# Mutations in a minibinder against a bacterial ABM domain-containing protein

The binder covers a surface of a bacterial ABM domain-containing protein that runs from a helical stretch, through a short proline-rich loop, into a strand. It is an 86-residue minibinder, and it meets this surface with its second helix and the loop that follows.

Target sequence: MIIVLATVESTTEDINNLHQAIVDMQTATIETEPGNISYTFTTEIANPSTMHIVEKWQSMDALKEHFTTPHMAAFQKAMAGYPPKSMDVKLYEVAQELPFPEM

Starting binder sequence: MSLEELFREAARKMSPEQLDAIGDVLESHVARAERGESAGSDELALFGEQLRPFSERFSELSPEEQVRMARRAARIARERLRELRQ

Predicted structure:
Amino acid sequence: MIIVLATVESTTEDINNLHQAIVDMQTATIETEPGNISYTFTTEIANPSTMHIVEKWQSMDALKEHFTTPHMAAFQKAMAGYPPKSMDVKLYEVAQELPFPEM
Amino acid sequence: MSLEELFREAARKMSPEQLDAIGDVLESHVARAERGESAGSDELALFGEQLRPFSERFSELSPEEQVRMARRAARIARERLRELRQ
């Protein structure tokens, strides 16, 4: 299992302008990519110009296929119109899911 | 392999939609830099592993070198897109 954590610094205006593109990207990923476990765009409650994108993928191969999809290309094109100030993307391969600690 | 050759290799494998998108991203980078704005390369990460060799080295360039390379890479993407649509 692969976890992707992205942090995107933008503006509330640009995020609002990208709203439909974000919804379309999220919807198409979840509905059409069988290797996707979850795919969520969020904003920080206290700082709504900062987005956190949380993704879970069955494999690295599934994530690689994600980058080739038509909905990814459409999203990339929309992002070019409202570019972020910065973006940091980290990938993690999960060794195991741990149980909630016992007390 | 040169940075331009890395981009040409990636572009050869891209779909028309991907070429159109990366052309827009690279031209947006140039336009922002010419306006004196911060012109990040971070959105190149959204093009995935096929572009990673280019995007990693691109991020290490000086701002002036990034503008020159982004212009050249955008031209390559546009030329490749035209080839695929003929």
């Amino acid at each position: 299992m692969i976890i992707v954590l992205a942090t995107v610094e933008s503006t509330t205006e640009d995020i609002n302008n990208l709203h439909q593109a974000i919804v379309d990207m999220q919807t198409a990923t979840i509905e059409t990519e069988p290797g996707n476990i979850s795919y969520t765009f969020t904003t920080e409650i206290a700082n709504p110009s900062t987005m956190h994108i949380v993704e879970k993928w069955q494999s690295m191969d599934a994530l690689k296929e994600h980058f080739t999809t038509p909905h990814m290309a459409a999203f990339q094109k929309a992002m070019a119109g409202y570019p972020p100030k910065s973006m940091d993307v980290k990938l993690y391969e999960v060794a195991q899911e741990l149980p909630f600690p016992e007390m | 392999m040169s940075l331009e050759e890395l981009f040409r290799e990636a572009a050869r494998k891209m779909s028309p939609e991907q070429l159109d998108a990366i052309g827009d991203v690279l031209e947006s980078h140039v336009a922002r830099a010419e306006r004196g704005e911060s012109a990040g390369s971070d959105e190149l990460a959204l093009f995935g592993e096929q572009l990673r060799p280019f995007s990693e080295r691109f991020s290490e360039l000086s701002p002036e070198e990034q503008v020159r390379m982004a212009r050249r890479a955008a031209r390559i993407a546009r030329e490749r897109l035209r080839e695929l649509r003929q």

All structures and binding changes described here are computed, and none has been checked by experiment. Each candidate is built on and compared with the reference, the best design so far, which is initially the starting binder. Mutated positions always belong to the binder.

## E to Y at position 43

E43, in the binder's loop, only grazes target P83 and M87. Replacing it with tyrosine is predicted to weaken binding. The candidate cannot be placed reliably on the target, so contacts offer no explanation, and E43 stays.

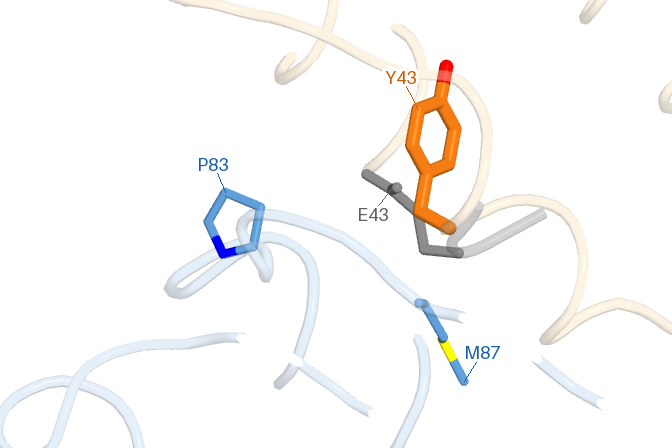
E to Y at position 43 near target P83 and M87, with the old side chain gray, the new one orange and target residues blue. Dashes in these pictures mark polar contacts in a single prediction; the text follows the consensus of the predictions, so the two can differ.

## D to Y at position 42

The neighboring D42 rests against target M87 and hydrogen-bonds to its backbone. With tyrosine here, the predicted effect is negative. No dependable bound arrangement emerges, perhaps because the ring cannot reproduce the short polar contact of aspartate. The reference is unchanged.

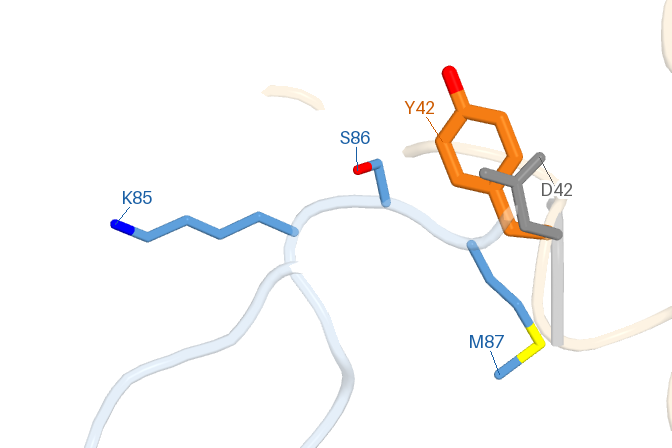
D to Y at position 42, with target K85, S86 and M87.

## D to T at position 24

In the second helix, D24 forms a salt bridge with target K77. Threonine in its place is predicted to boost binding, and the candidate becomes the reference. T24 lies against K77, although binder A21 loses contact with target Q76 and K77. The threonine methyl may suit the lysine's hydrocarbon stem, while an exposed salt bridge may add little.

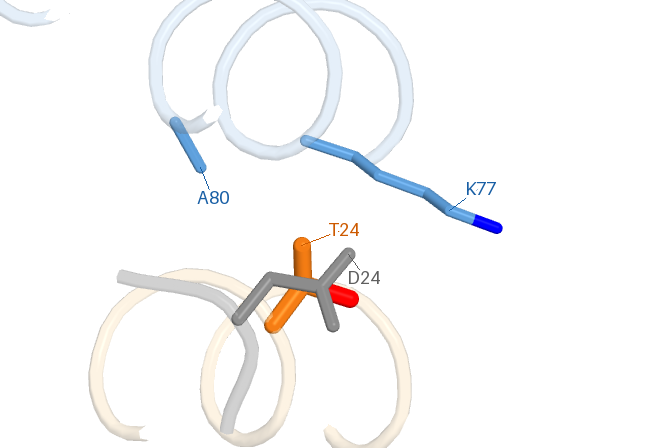
D to T at position 24, with target K77 and A80.

## A to G at position 21

A21, on the same helix, now sits against target A73. The mutation to glycine is computed to be strongly unfavorable and is discarded. The binder has no well-defined placement. Glycine removes a methyl that probably fits snugly against the target, and it also tends to destabilize helices.

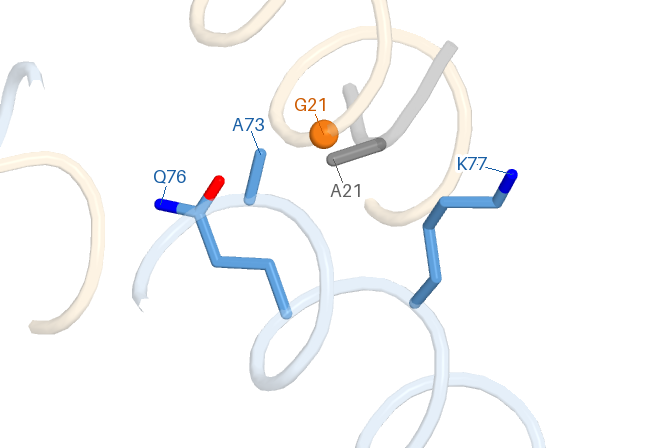
A to G at position 21, with target A73, Q76 and K77.

## G to A at position 23 and A to L at position 45

Neither G23, in the second helix, nor A45, in the loop, has a consistent target contact. Changing them to alanine and leucine is predicted to strengthen binding, and both are carried forward. L45 reaches target M87, while binder D42 and L46 gain contacts with target S86 and F75, respectively. A23 stays clear of the target. Added hydrophobic contact and a steadier helix are both plausible, but this pair cannot separate them.

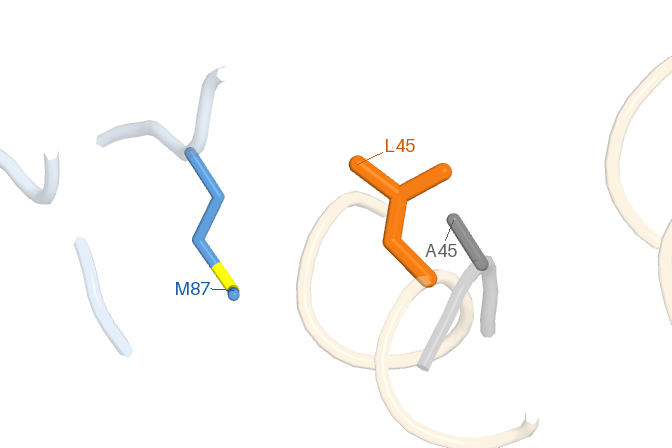
A to L at position 45, with target M87.

## Q to D at position 50

Q50, in the third helix, makes no lasting contact with the target. The predicted effect of aspartate is positive, making this the new reference. D50 also stays off the interface, but binder A21 regains target Q76 and binder L46 leaves target F75. Any benefit is presumably indirect, and the contacts do not explain it.

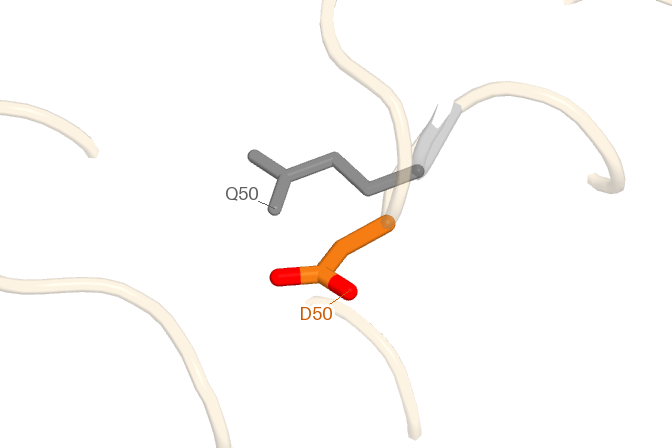
Q to D at position 50, with no target residue close enough to draw.

## Q to R at position 18

Q18, in the second helix, initially hydrogen-bonds to the backbone of target F67, but in the reference it only brushes F67, T68 and A73. Arginine is predicted to diminish binding sharply, so Q18 stays. R18 skims target F67, A73 and Q76, and binder A21 loses Q76. The longer, charged side chain may disturb how the helix sits.

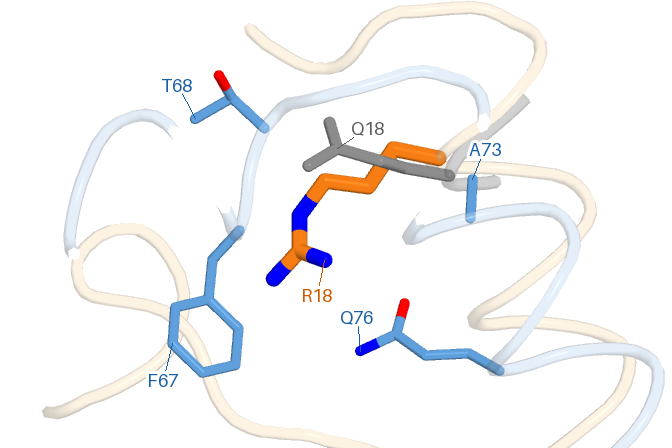
Q to R at position 18, with target F67, T68, A73 and Q76.

## D to G at position 42

By now, loop residue D42 has only marginal contact with target A80 and P83. Glycine here has a large negative predicted effect and is not kept. G42 just reaches target M87. Since tyrosine also fares poorly, aspartate may help shape the loop in a way that neither a bulky ring nor a flexible glycine can.

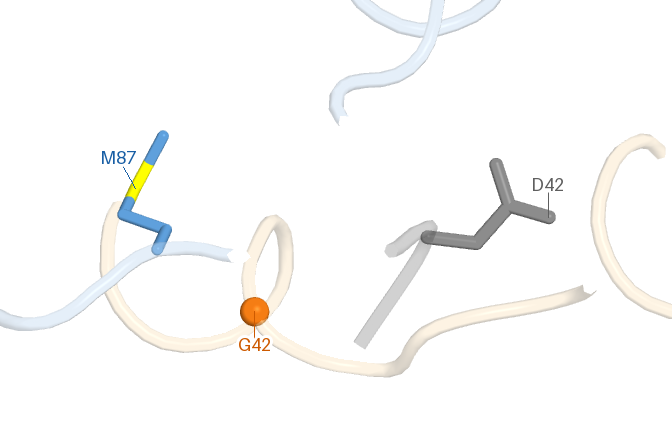
D to G at position 42 near target M87, with the old binder laid onto the new pose.

## T to E at position 24 and L to F at position 45

T24 lies against target K77. L45, in the current reference, contacts target M79, P83 and P84, and its backbone hydrogen-bonds to target Q76. Introducing glutamate and phenylalanine together is predicted to weaken binding greatly, and neither is retained. E24 still meets K77, but F45 has no persistent contact. Binder E43 gains target P84, and binder A21 loses Q76. The lost loop contacts are a likely cause, though this candidate isolates neither mutation.

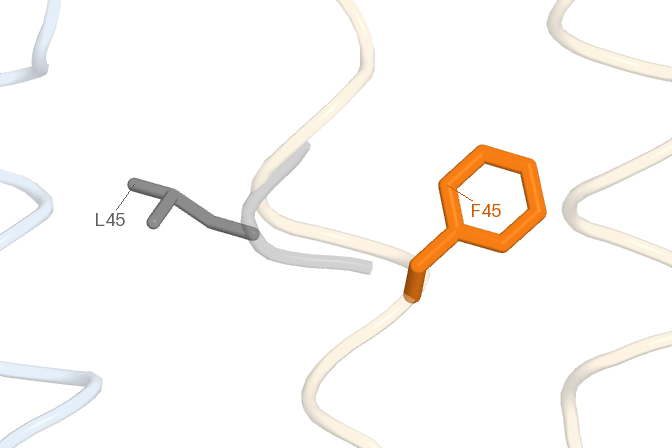
L to F at position 45, with the old binder laid onto the new pose and no target residue close enough to draw.

## L to K at position 44 and L to M at position 45

In the loop, L44 touches target S86, while L45 engages target Q76, M79, P83 and P84. The combination of lysine and methionine is computed to be unfavorable, so both leucines remain. K44 meets target M87 instead, M45 keeps the old contacts except P84, and binder S41 gains a hydrogen bond to the backbone of target K85. The added charge or the looser fit of methionine could each be responsible.

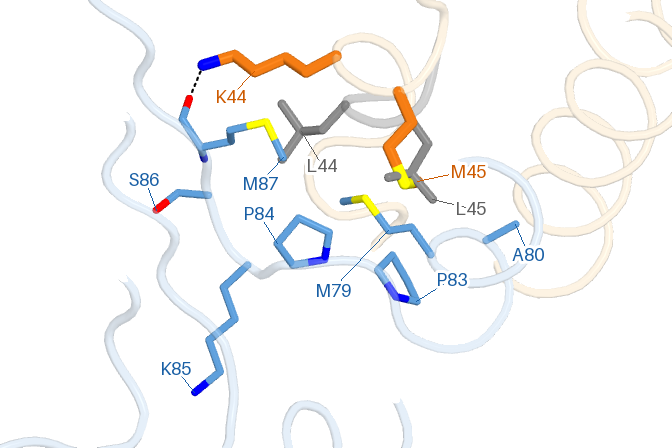
L to K at position 44 and L to M at position 45, with target M79, P83, P84, S86 and M87.

## A to D at position 21

A21 nestles among target A73, Q76 and K77. For aspartate, the predicted effect is strongly negative, and alanine is kept. The complex has no trustworthy geometry. Although K77 offers an opposite charge, a carboxylate probably cannot fit this close to the target helix and remain hydrated.

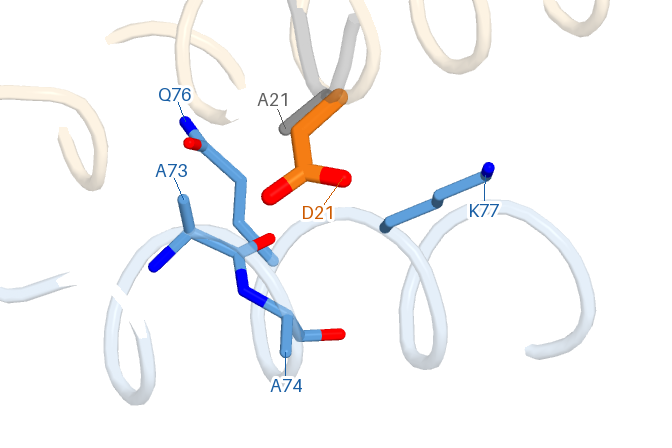
A to D at position 21 near target A73, Q76 and K77, with the variant laid onto the earlier design's pose.

## L to A at position 45

L45 lies against target M79, P83 and P84, with its backbone bonded to target Q76. Returning it to alanine is predicted to diminish binding. A45 holds no stable contact, and binder A21 loses Q76. This single reversal suggests that leucine contributes in its own right by reaching a nonpolar patch, and it stays in the reference.

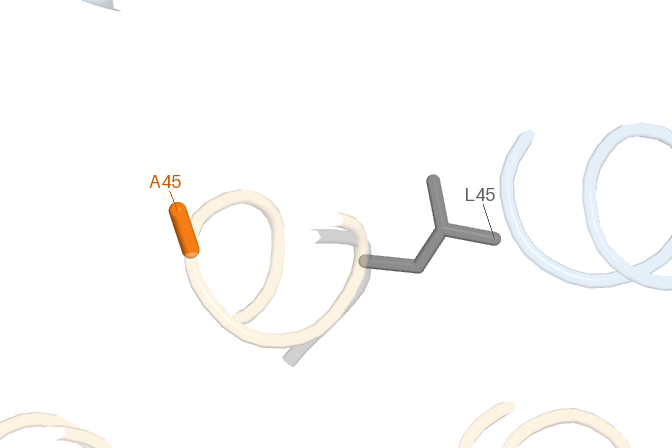
L to A at position 45, with the old binder laid onto the new pose and no target residue close enough to draw.

## D to Y at position 20 and S to I at position 41

D20, in the second helix, lies against target K77 and forms a salt bridge with it. S41, in the loop, lightly touches target P83, P84 and K85. Tyrosine and isoleucine together are computed to be highly unfavorable and are dropped. The binder's position becomes uncertain. Losing the salt bridge or crowding the loop might account for this, but the two cannot be distinguished.

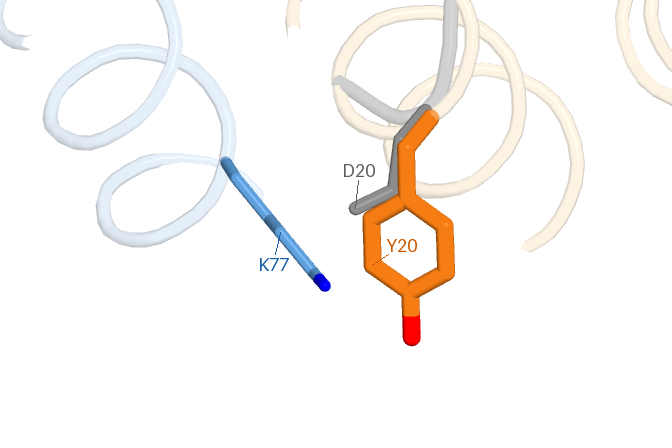
D to Y at position 20 near target K77, with the variant laid onto the earlier design's pose.

## E to L at position 17

E17, early in the second helix, makes glancing contact with target P70 and A73. Leucine is predicted to weaken binding substantially, and the reference stands. The binder shifts, L17 meets target I2 and E93, and binder A21 loses target Q76. A hydrophobic side chain at this edge may encourage a different, poorer placement.

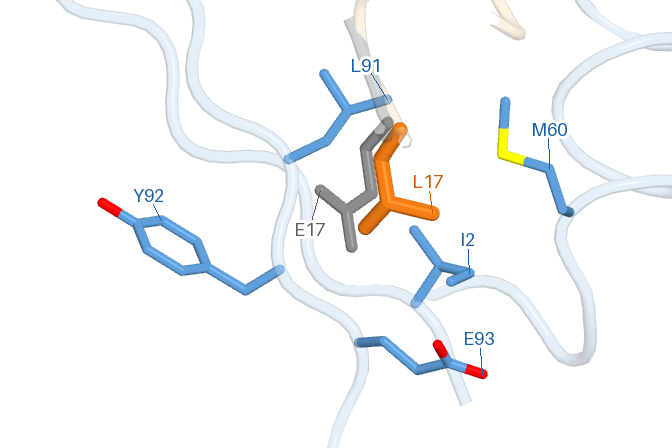
E to L at position 17 near target I2 and E93, with the old binder laid onto the new pose.

## S to A at position 28

S28, in the second helix, rests against target A80, without the hydrogen bond it makes to that backbone in the starting design. Alanine is computed to be favorable and enters the reference. A28 keeps the same contact. A methyl probably suits this small nonpolar partner better than a hydroxyl does, and alanine also favors helix formation.

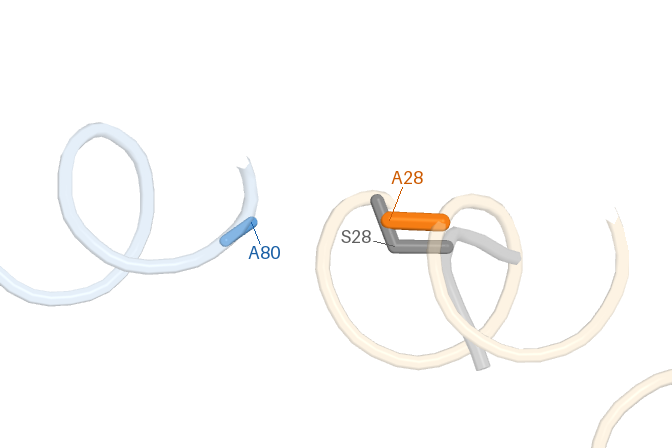
S to A at position 28, with target A80.

## F to Q at position 47

F47, in the loop, lies against target F67, M72, Q76 and M79. Glutamine is predicted to diminish binding markedly, so F47 is retained. Q47 merely grazes Q76. Binder A21 loses target Q76 and K77, and binder R32 loses its hydrogen bond to the backbone of target G81. The ring appears to anchor the binder on a largely hydrophobic patch that an amide cannot cover.

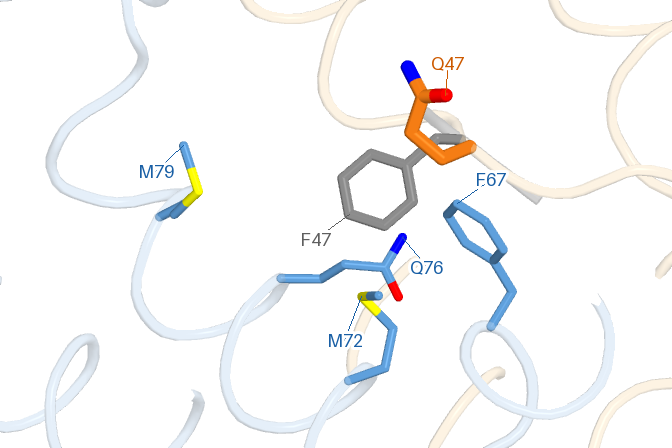
F to Q at position 47, with target F67, M72, Q76 and M79.

## L to F at position 45

L45 still contacts target M79, P83 and P84 and bonds through its backbone to target Q76. Phenylalanine, now introduced alone, has a strongly negative predicted effect and is set aside. The binder moves and F45 disengages, while binder L46 takes over the Q76 bond and meets target M79 and M87. Binder A21 loses target Q76 and K77, and binder R32 loses target G81. The site seems to select for shape, with alanine too small and phenylalanine too bulky. This mutation could suffice to explain its earlier paired result, leaving glutamate at position 24 unresolved.

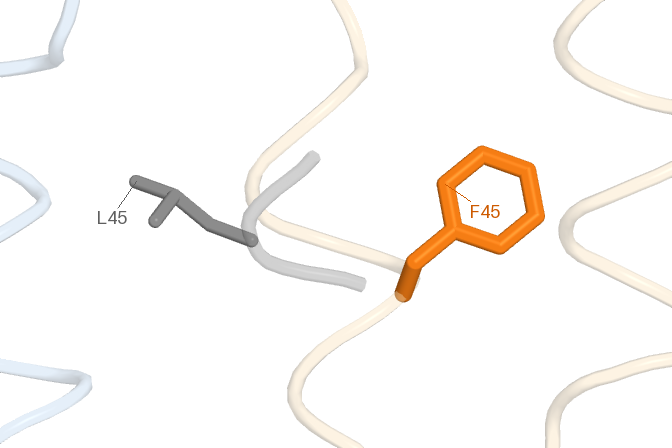
L to F at position 45, with the old binder laid onto the new pose and no target residue close enough to draw.

## R to N at position 32

R32, late in the second helix, hydrogen-bonds to the backbone of target A80 and G81 and lies against target P83. Asparagine is computed to be very unfavorable, and arginine stays. N32 only skirts P83, and binder A21, V25 and L44 lose target Q76, A80 and P84, respectively. Asparagine is probably too short to reach the carbonyls at the end of the target helix.

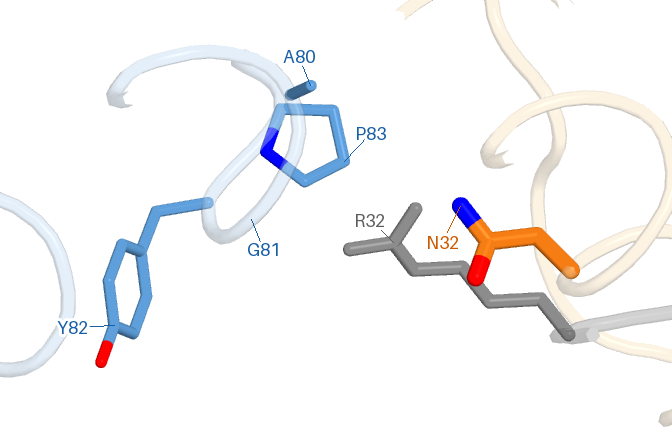
R to N at position 32, with target A80, G81, Y82 and P83.

## A to E at position 21

A21 again sits among target A73, Q76 and K77. Glutamate is predicted to weaken binding severely and is not adopted. No reliable complex is obtained. Together with glycine and aspartate, this suggests a tight space that a methyl fills and a larger, charged group does not fit.

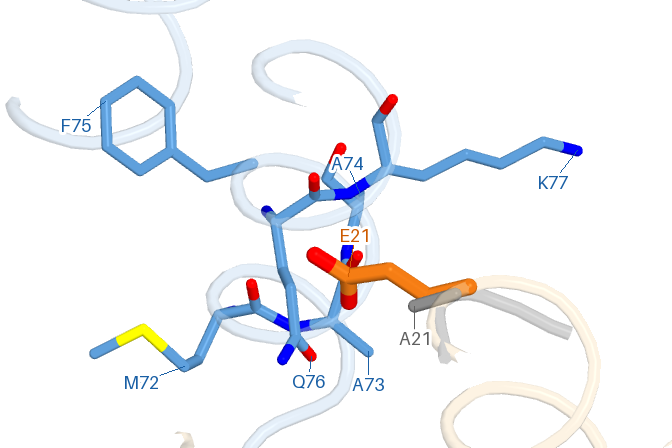
A to E at position 21 near target A73, Q76 and K77, with the variant laid onto the earlier design's pose.

## The resulting design

The best design carries G to A at position 23, D to T at position 24, S to A at position 28, A to L at position 45 and Q to D at position 50. It is predicted to bind far better than the starting binder, and its interface is modelled with confidence.

Final binder sequence: MSLEELFREAARKMSPEQLDAIATVLEAHVARAERGESAGSDELLLFGEDLRPFSERFSELSPEEQVRMARRAARIARERLRELRQ

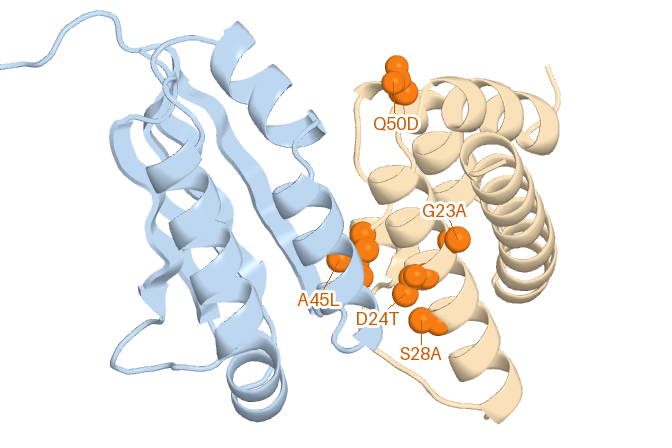
The final complex, with the target pale blue, the binder pale orange and side chains that differ from the start as orange spheres.

## What the target wants from a binder

Along the target helix, the predictions favor small side chains: binder A21 against target A73, Q76 and K77, T24 against K77, and A28 against A80. Binder I22 and V25 add nonpolar contact with target Q76 and A80. Charged residues flank this surface, with binder D20 pairing with target K77 and the long binder R32 reaching the backbone of target A80 and G81.

In the binder's loop, they favor hydrophobic residues of the right shape: an aromatic F47 against target F67, M72 and M79, and L45 against target M79, P83 and P84, with its backbone bonded to target Q76. Binder L44 and S41 extend the interface around target P84, although neither is tested alone. Aspartate is preferred at binder positions 42 and 50, for reasons the contacts leave unclear.

The predictions disfavor glycine or acidic residues at binder position 21, a shorter side chain at 32, alanine or phenylalanine at 45, and glutamine at 47. Lightly contacting positions also need care, since leucine at 17, arginine at 18, glycine or tyrosine at 42 and tyrosine at 43 are all predicted to weaken binding.